Designing a small binder for Ycf83

The site on Ycf83, a protein from Cyanidiaceae, poses a mixed chemical problem. Aromatic and aliphatic side chains on a helix lie beside the edge of a strand, so a binder must cover nonpolar surface while finding partners for polar backbone groups. All structures here are predictions, and every effect on binding is computed from them rather than measured.

Target sequence: MKLLHTIEEIVYLEHTDAAGVMYFATLVNFAHHAFESFFAKQGFALSYLIQRSSLPLVHLHAEYYSTCYLGDHLKITLYLQKTTKHTLHFHYRICKHHQLVASVSMIHVCLGQTLPEQLMKIFF

Starting binder, 64 residues: SILRIMEQLDRESLRSDVTNLSVTIYPHGGLTYVIMRYTKDGKRYLAIYVYDGDRLVDTELEEI

The two are predicted to dock like this:
């Protein structure tokens, strides 16, 4: 897998249930933040790419290994796992300290020549 | 969208009382399928939710 980007997130009260346990959808949202942050680093707002229908998300898989709690510091690492003629497969590792607490995989369709050349060179 | 459906599912059930959770979400045939596998009270479950846009139209829960 090719390492593309890393971000850090902090689990705040809004991300947790009454027991201080992080909602499982929050981890997926944090993975998507890493994806958006990567495009921003390359000079592209994701809103621009969505408006052009460049990378529709067609498959999500998440596995949850350990509970995350209010106040946890998480490191989210984005990898390019695989490319095909029409798809990009992204993989996310979510770590608390050095322990893997969740993984997320997202498959996007790449519709024709709708991506900027800079991004095409990174992915293909 | 897949991400919006994921957020809606958080409100309904799976907070701190499940372990070994996996979630798969994908579109098929104009619908969106959510497949969840988890452990609760020592038993393993398969839960399927079917959405038409943002509207839940079918569910299935099965011990596996």
């Amino acid at each position: 897998m090719k390492l593309l980007h890393t971000i850090e997130e902090i689990v705040y009260l809004e991300h947790t249930d009454a027991a201080g346990v992080m909602y499982f959808a929050t981890l997926v949202n944090f993975a998507h933040h890493a994806f958006e942050s990567f495009f921003a680093k390359q000079g592209f707002a994701l809103s621009y790419l969505i408006q052009r229908s460049s990378l529709p998300l067609v498959h999500l898989h998440a596995e949850y290994y350990s509970t995350c709690y209010l106040g946890d510091h998480l490191k989210i690492t984005l990898y390019l796992q695989k490319t095909t003629k029409h798809t990009l497969h992204f993989h996310y590792r979510i770590c608390k300290h050095h322990q893997l607490v969740a993984s997320v995989s997202m498959i996007h369709v790449c519709l024709g020549q709708t991506l900027p050349e800079q991004l095409m060179k990174i992915f293909f | 969208s897949i991400l919006r459906i994921m957020e809606q599912l958080d409100r309904e059930s799976l907070r701190s009382d499940v372990t070994n959770l996996s979630v798969t979400i994908y579109p098929h045939g104009g619908l969106t399928y959510v497949i969840m596998r988890y452990t609760k009270d020592g038993k393993r479950y398969l839960a399927i939710y079917v959405y038409d846009g943002d509207r839940l139209v079918d569910t299935e829960l099965e011990e596996i």

Each variant carries substitutions in the binder and is compared with the parent sequence, meaning the best design up to that point.

Q: What does I25L, in the binder's first strand, do?

A: It is predicted to bind more weakly. I25 rests against target L60, and their backbones hydrogen-bond. With leucine, the complex cannot be modelled reliably, so the new contacts are unknown. Isoleucine's branch near the backbone favors strands, which may matter here. The parent stays.

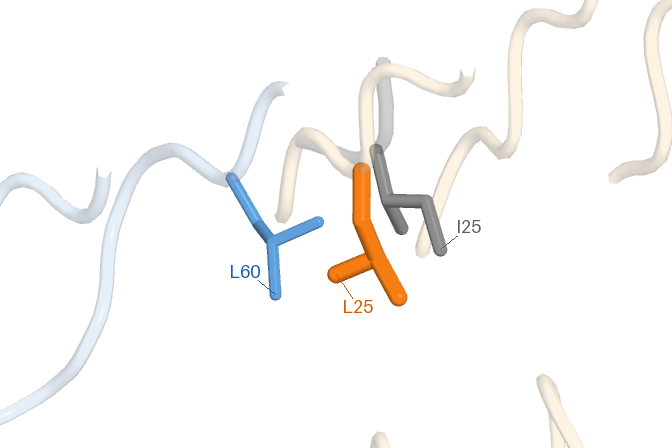
I25L beside target L60, with the old side chain gray, the new one orange and target residues blue. Each close-up shows one of several predicted models, with close polar atoms joined by dashes; the text goes by what most predictions agree on, which may be fewer bonds.

Q: How does L9M, in the first helix, fare?

A: This is a predicted loss, and L9 is kept. The leucine has no consistent contact with the target, and the variant's placement is uncertain, so the contacts offer no explanation.

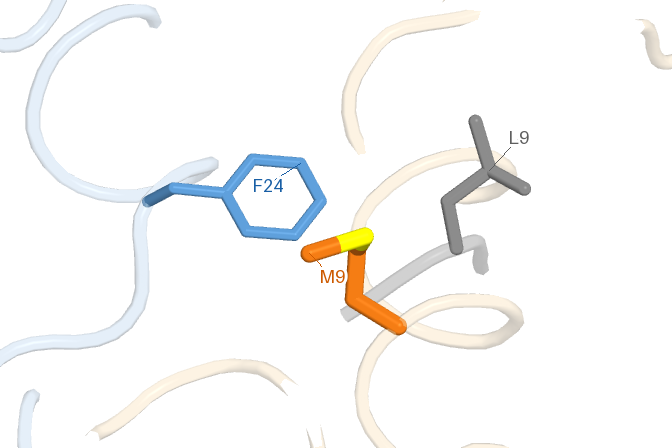
L9M near target F24, overlaid on the parent's pose.

Q: What follows from E7Q and D10L together, both in the first helix?

A: Predicted affinity is about the same. In the parent, E7 hydrogen-bonds to target N29, while D10 lies against target Y23, F24 and A25 and hydrogen-bonds to the backbone of the last two. The variant docks differently, with neither new residue holding a contact, so the tie does not show that those bonds are dispensable in the original arrangement. The parent stays.

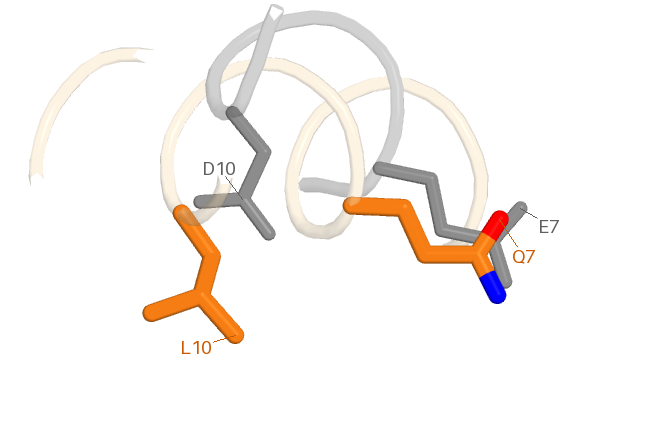
E7Q and D10L, with the parent overlaid on the variant's pose.

Q: What about I2M, at the start of that helix?

A: The variant is expected to be a weaker binder and is set aside. I2 nestles against target L57, V58 and L60. A compact, branched side chain may suit this nonpolar patch better than flexible methionine, though the variant's model is too uncertain to confirm it.

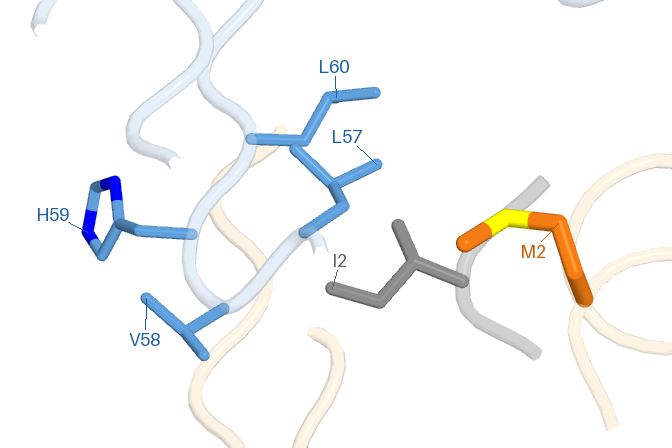
I2M with target L57, V58, H59 and L60, overlaid on the parent's pose.

Q: How do R15H and S16E, in the loop after the helix, affect binding?

A: The pair is computed to be unfavorable and is dropped. R15 touches target D17 and Y23, hydrogen-bonding to the latter, and S16 touches target V21. No dependable complex emerges for the variant. Added negative charge near target D17 could hurt, but the two effects cannot be separated.

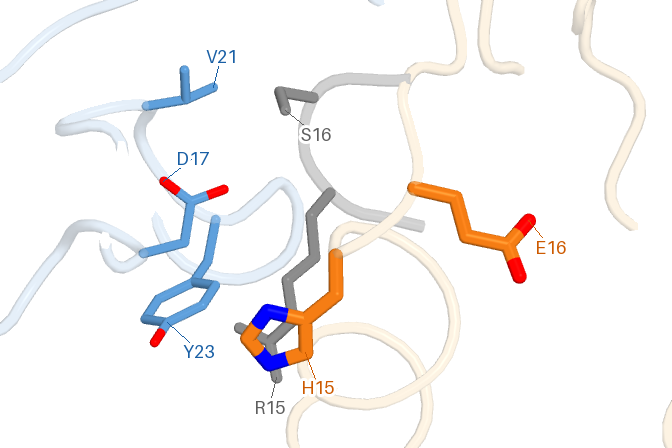
R15H and S16E with target D17, V21 and Y23, overlaid on the parent's pose.

Q: What happens with P27A, at the end of the first strand?

A: It is predicted to bind more tightly. Proline leans on target V58 but has no amide hydrogen to donate. Alanine has one, and forms a backbone hydrogen bond with V58, plausibly extending the strand pairing. Binder E7 also gains contact with target A25, and binder V23 a backbone hydrogen bond to target H61. P27A joins the parent sequence.

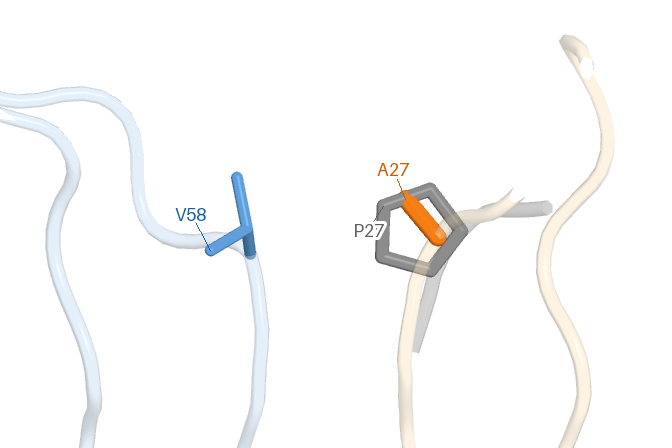
P27A beside target V58.

Q: What do S13I, in the first helix, and S22I, in the first strand, do together?

A: They give a large predicted gain, and both are carried forward. Position 13 has no regular target contact before or after. S22 only grazes target H61, A62 and E63, whereas I22 settles against E63. Binder I2 now reaches target H59, and binder V23 meets target A62 while losing its bond to H61. Isoleucine may steady the strand and add buried surface, but neither substitution can be credited alone.

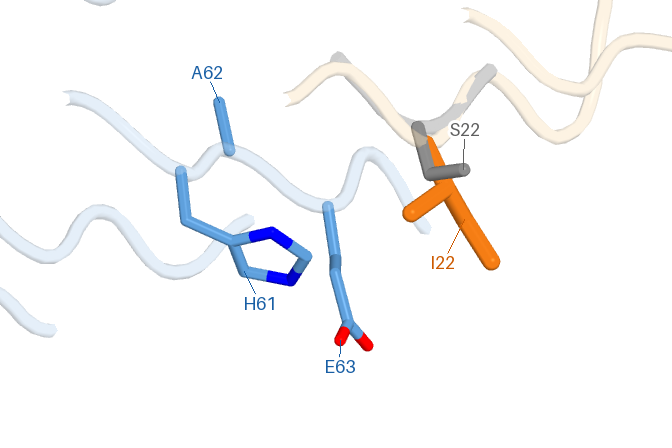
S22I with target H61, A62 and E63.

Q: How does the first strand take V23R with I25M?

A: Predicted affinity decreases sharply. V23 and I25 pair through their backbones with target A62 and L60, respectively, and nestle against those same residues. In the variant the binder sits differently, and neither position stays engaged. Long, flexible side chains probably suit this pairing poorly, though either could be responsible. Neither is kept.

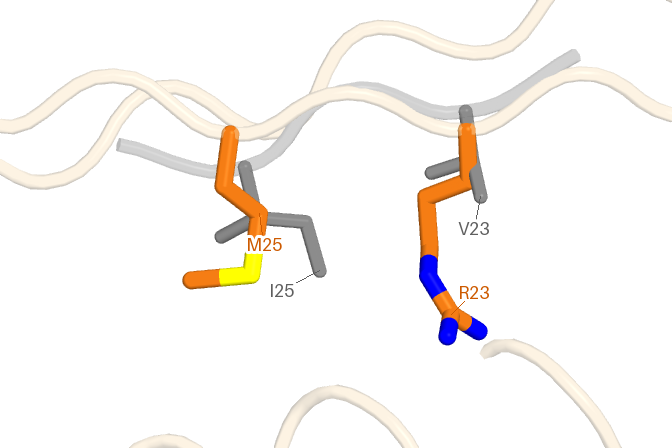
V23R and I25M, with the parent overlaid on the variant's pose.

Q: What is the effect of D10E, which lengthens a helix side chain by one carbon?

A: The variant is expected to be a much weaker binder. Glutamate still hydrogen-bonds to the backbone of target F24 and A25, but no longer fits closely against A25. Binder I2, L14 and V23 also lose contact with target H59, F24 and A62, respectively. The extra length may preserve the bonds at the cost of the surrounding fit. D10 stays.

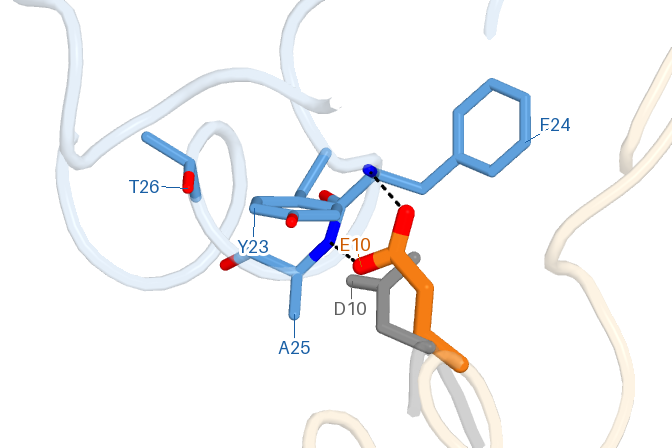
D10E with target Y23, F24, A25 and T26.

Q: How does Y26V, in the first strand, turn out?

A: It is a large predicted loss, so Y26 remains. The tyrosine lies against target H59, and the valine variant cannot be placed with confidence. Valine favors strands, but presumably cannot replace the ring's broad contact.

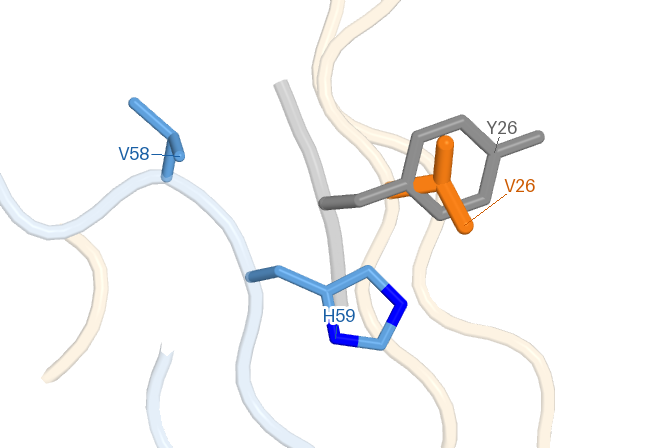
Y26V with target V58 and H59, overlaid on the parent's pose.

Q: What does E7Y do in the first helix?

A: It is computed to be strongly unfavorable. Tyrosine keeps the contact with target A25 but loses the hydrogen bond to target N29. Binder I13 and R15 gain contact with target F24, and R15 with target V21, while binder I2, D10 and L14 lose target H59, A25 and F24, respectively. The ring seems to shift the fit without making up for the lost bond. E7 is retained.

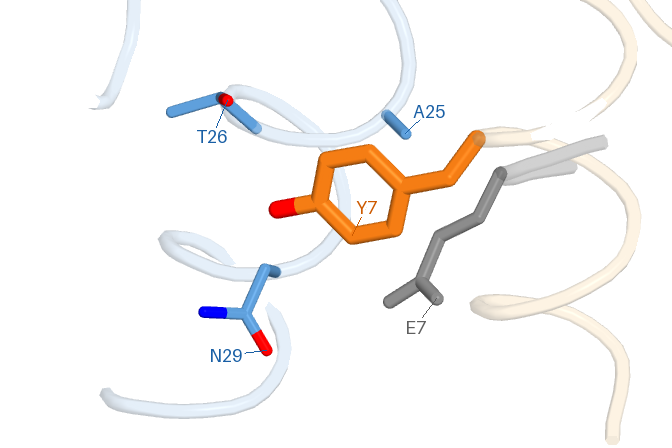
E7Y with target A25, T26 and N29.

Q: What comes of L14K, in the loop, with I25Q, in the first strand?

A: The variant is predicted to bind far more weakly and is discarded. L14 covers target F24, and I25 pairs with target L60. Both contacts vanish as the binder adopts another position. Polar side chains are likely poor partners for these nonpolar residues, though each one's share is unknown.

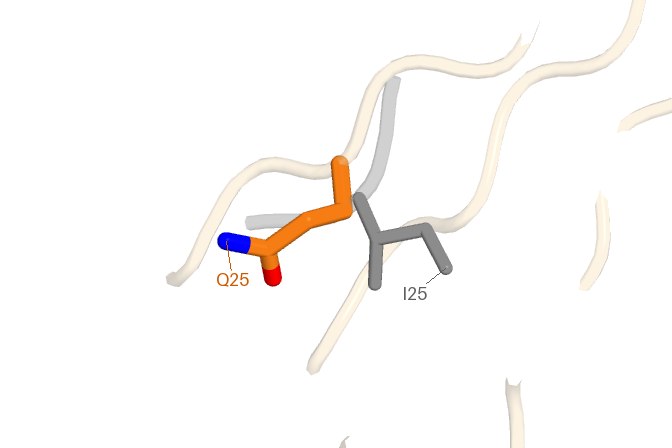
I25Q, with the parent overlaid on the variant's pose.

Q: And V23K, in the first strand?

A: Predicted affinity decreases greatly, and V23 stays. The backbone bond and close contact with target A62 disappear, and the binder docks another way. Together with the arginine variant, this suggests that a long, positively charged side chain does not suit this spot.

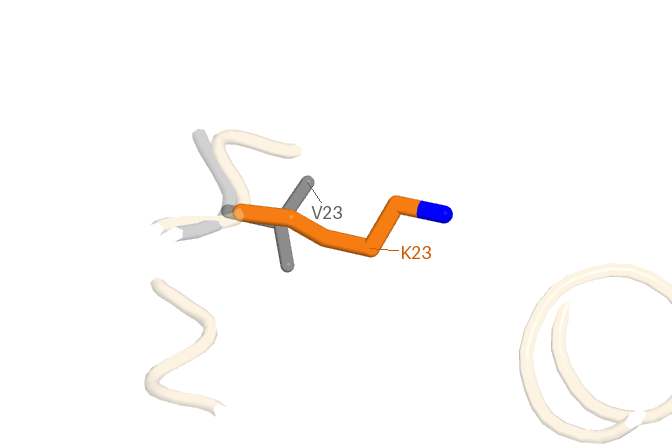
V23K, with the parent overlaid on the variant's pose.

Q: What does D58S, in the binder's fourth strand, do?

A: This variant is expected to be a stronger binder, and it becomes the parent sequence. Neither aspartate nor serine makes a lasting contact with the target, so the interface does not explain the gain.

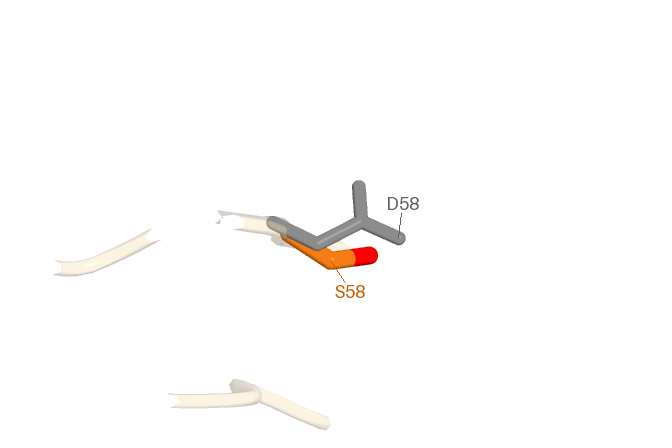
D58S, with no target residue close enough to draw.

Q: How do E7W, in the first helix, and I25A, in the first strand, fare together?

A: They bring a large predicted loss and are not adopted. The binder relocates, and the contacts of E7 with target A25 and N29, and of I25 with target L60, are gone. Tryptophan may be too bulky, and alanine lacks isoleucine's strand-favoring branch, but the pair cannot be untangled.

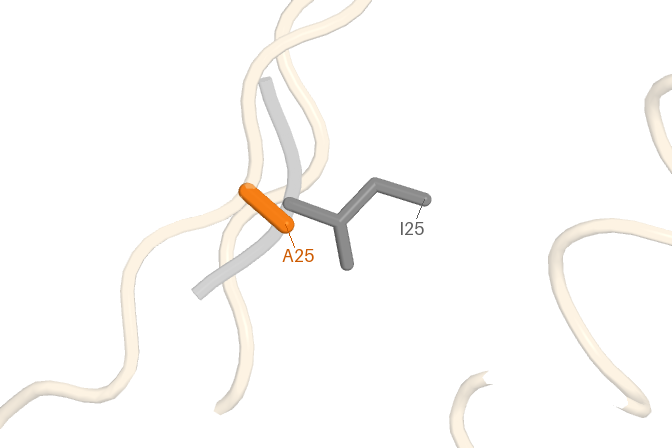
I25A, with the parent overlaid on the variant's pose.

Q: What about D10I, in the first helix, with T24N, in the first strand?

A: The combination is computed to be highly unfavorable, leaving the parent unchanged. D10 bonds to the backbone of target F24 and A25, while T24 touches target H59 and hydrogen-bonds to target H61. Neither replacement engages the target in the altered docking. Isoleucine's side chain cannot hydrogen-bond and asparagine favors strands less than threonine, so either may contribute.

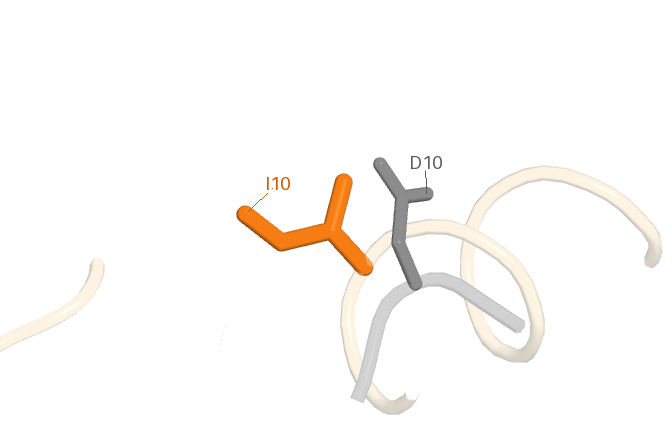
D10I, with the parent overlaid on the variant's pose.

The best design carries S13I, S22I, P27A and D58S. Its interface is confidently modelled, and it is predicted to bind much more tightly than the starting binder.

Final sequence: SILRIMEQLDREILRSDVTNLIVTIYAHGGLTYVIMRYTKDGKRYLAIYVYDGDRLVSTELEEI

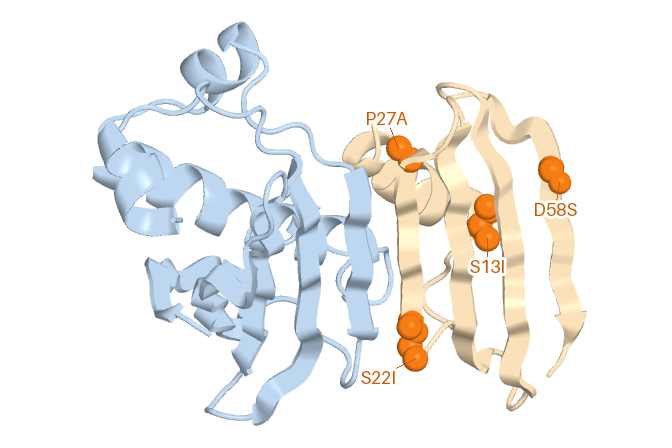
The final complex, with the target pale blue, the binder pale orange and substituted side chains as orange spheres.

The predictions favor a binder that pairs with the target's strand edge, with binder L21, V23, I25 and A27 bonding backbone to backbone with target Y64, A62, L60 and V58. They favor branched nonpolar residues at binder positions 23 and 25, tyrosine at 26 against target H59, and a free backbone amide at 27. Isoleucines at binder 13 and 22 are supported only as a pair.

Around the strand, binder I2 and L3 cover target L57, and binder M6, L14, V18 and L21 surround target F24. In this arrangement the predictions favor a short aspartate at binder 10 for the backbone of target F24 and A25, and glutamate at binder 7 for target N29. They disfavor proline at binder 27, aromatic rings at 7, long positive side chains at 23, and even the seemingly mild I25L and D10E.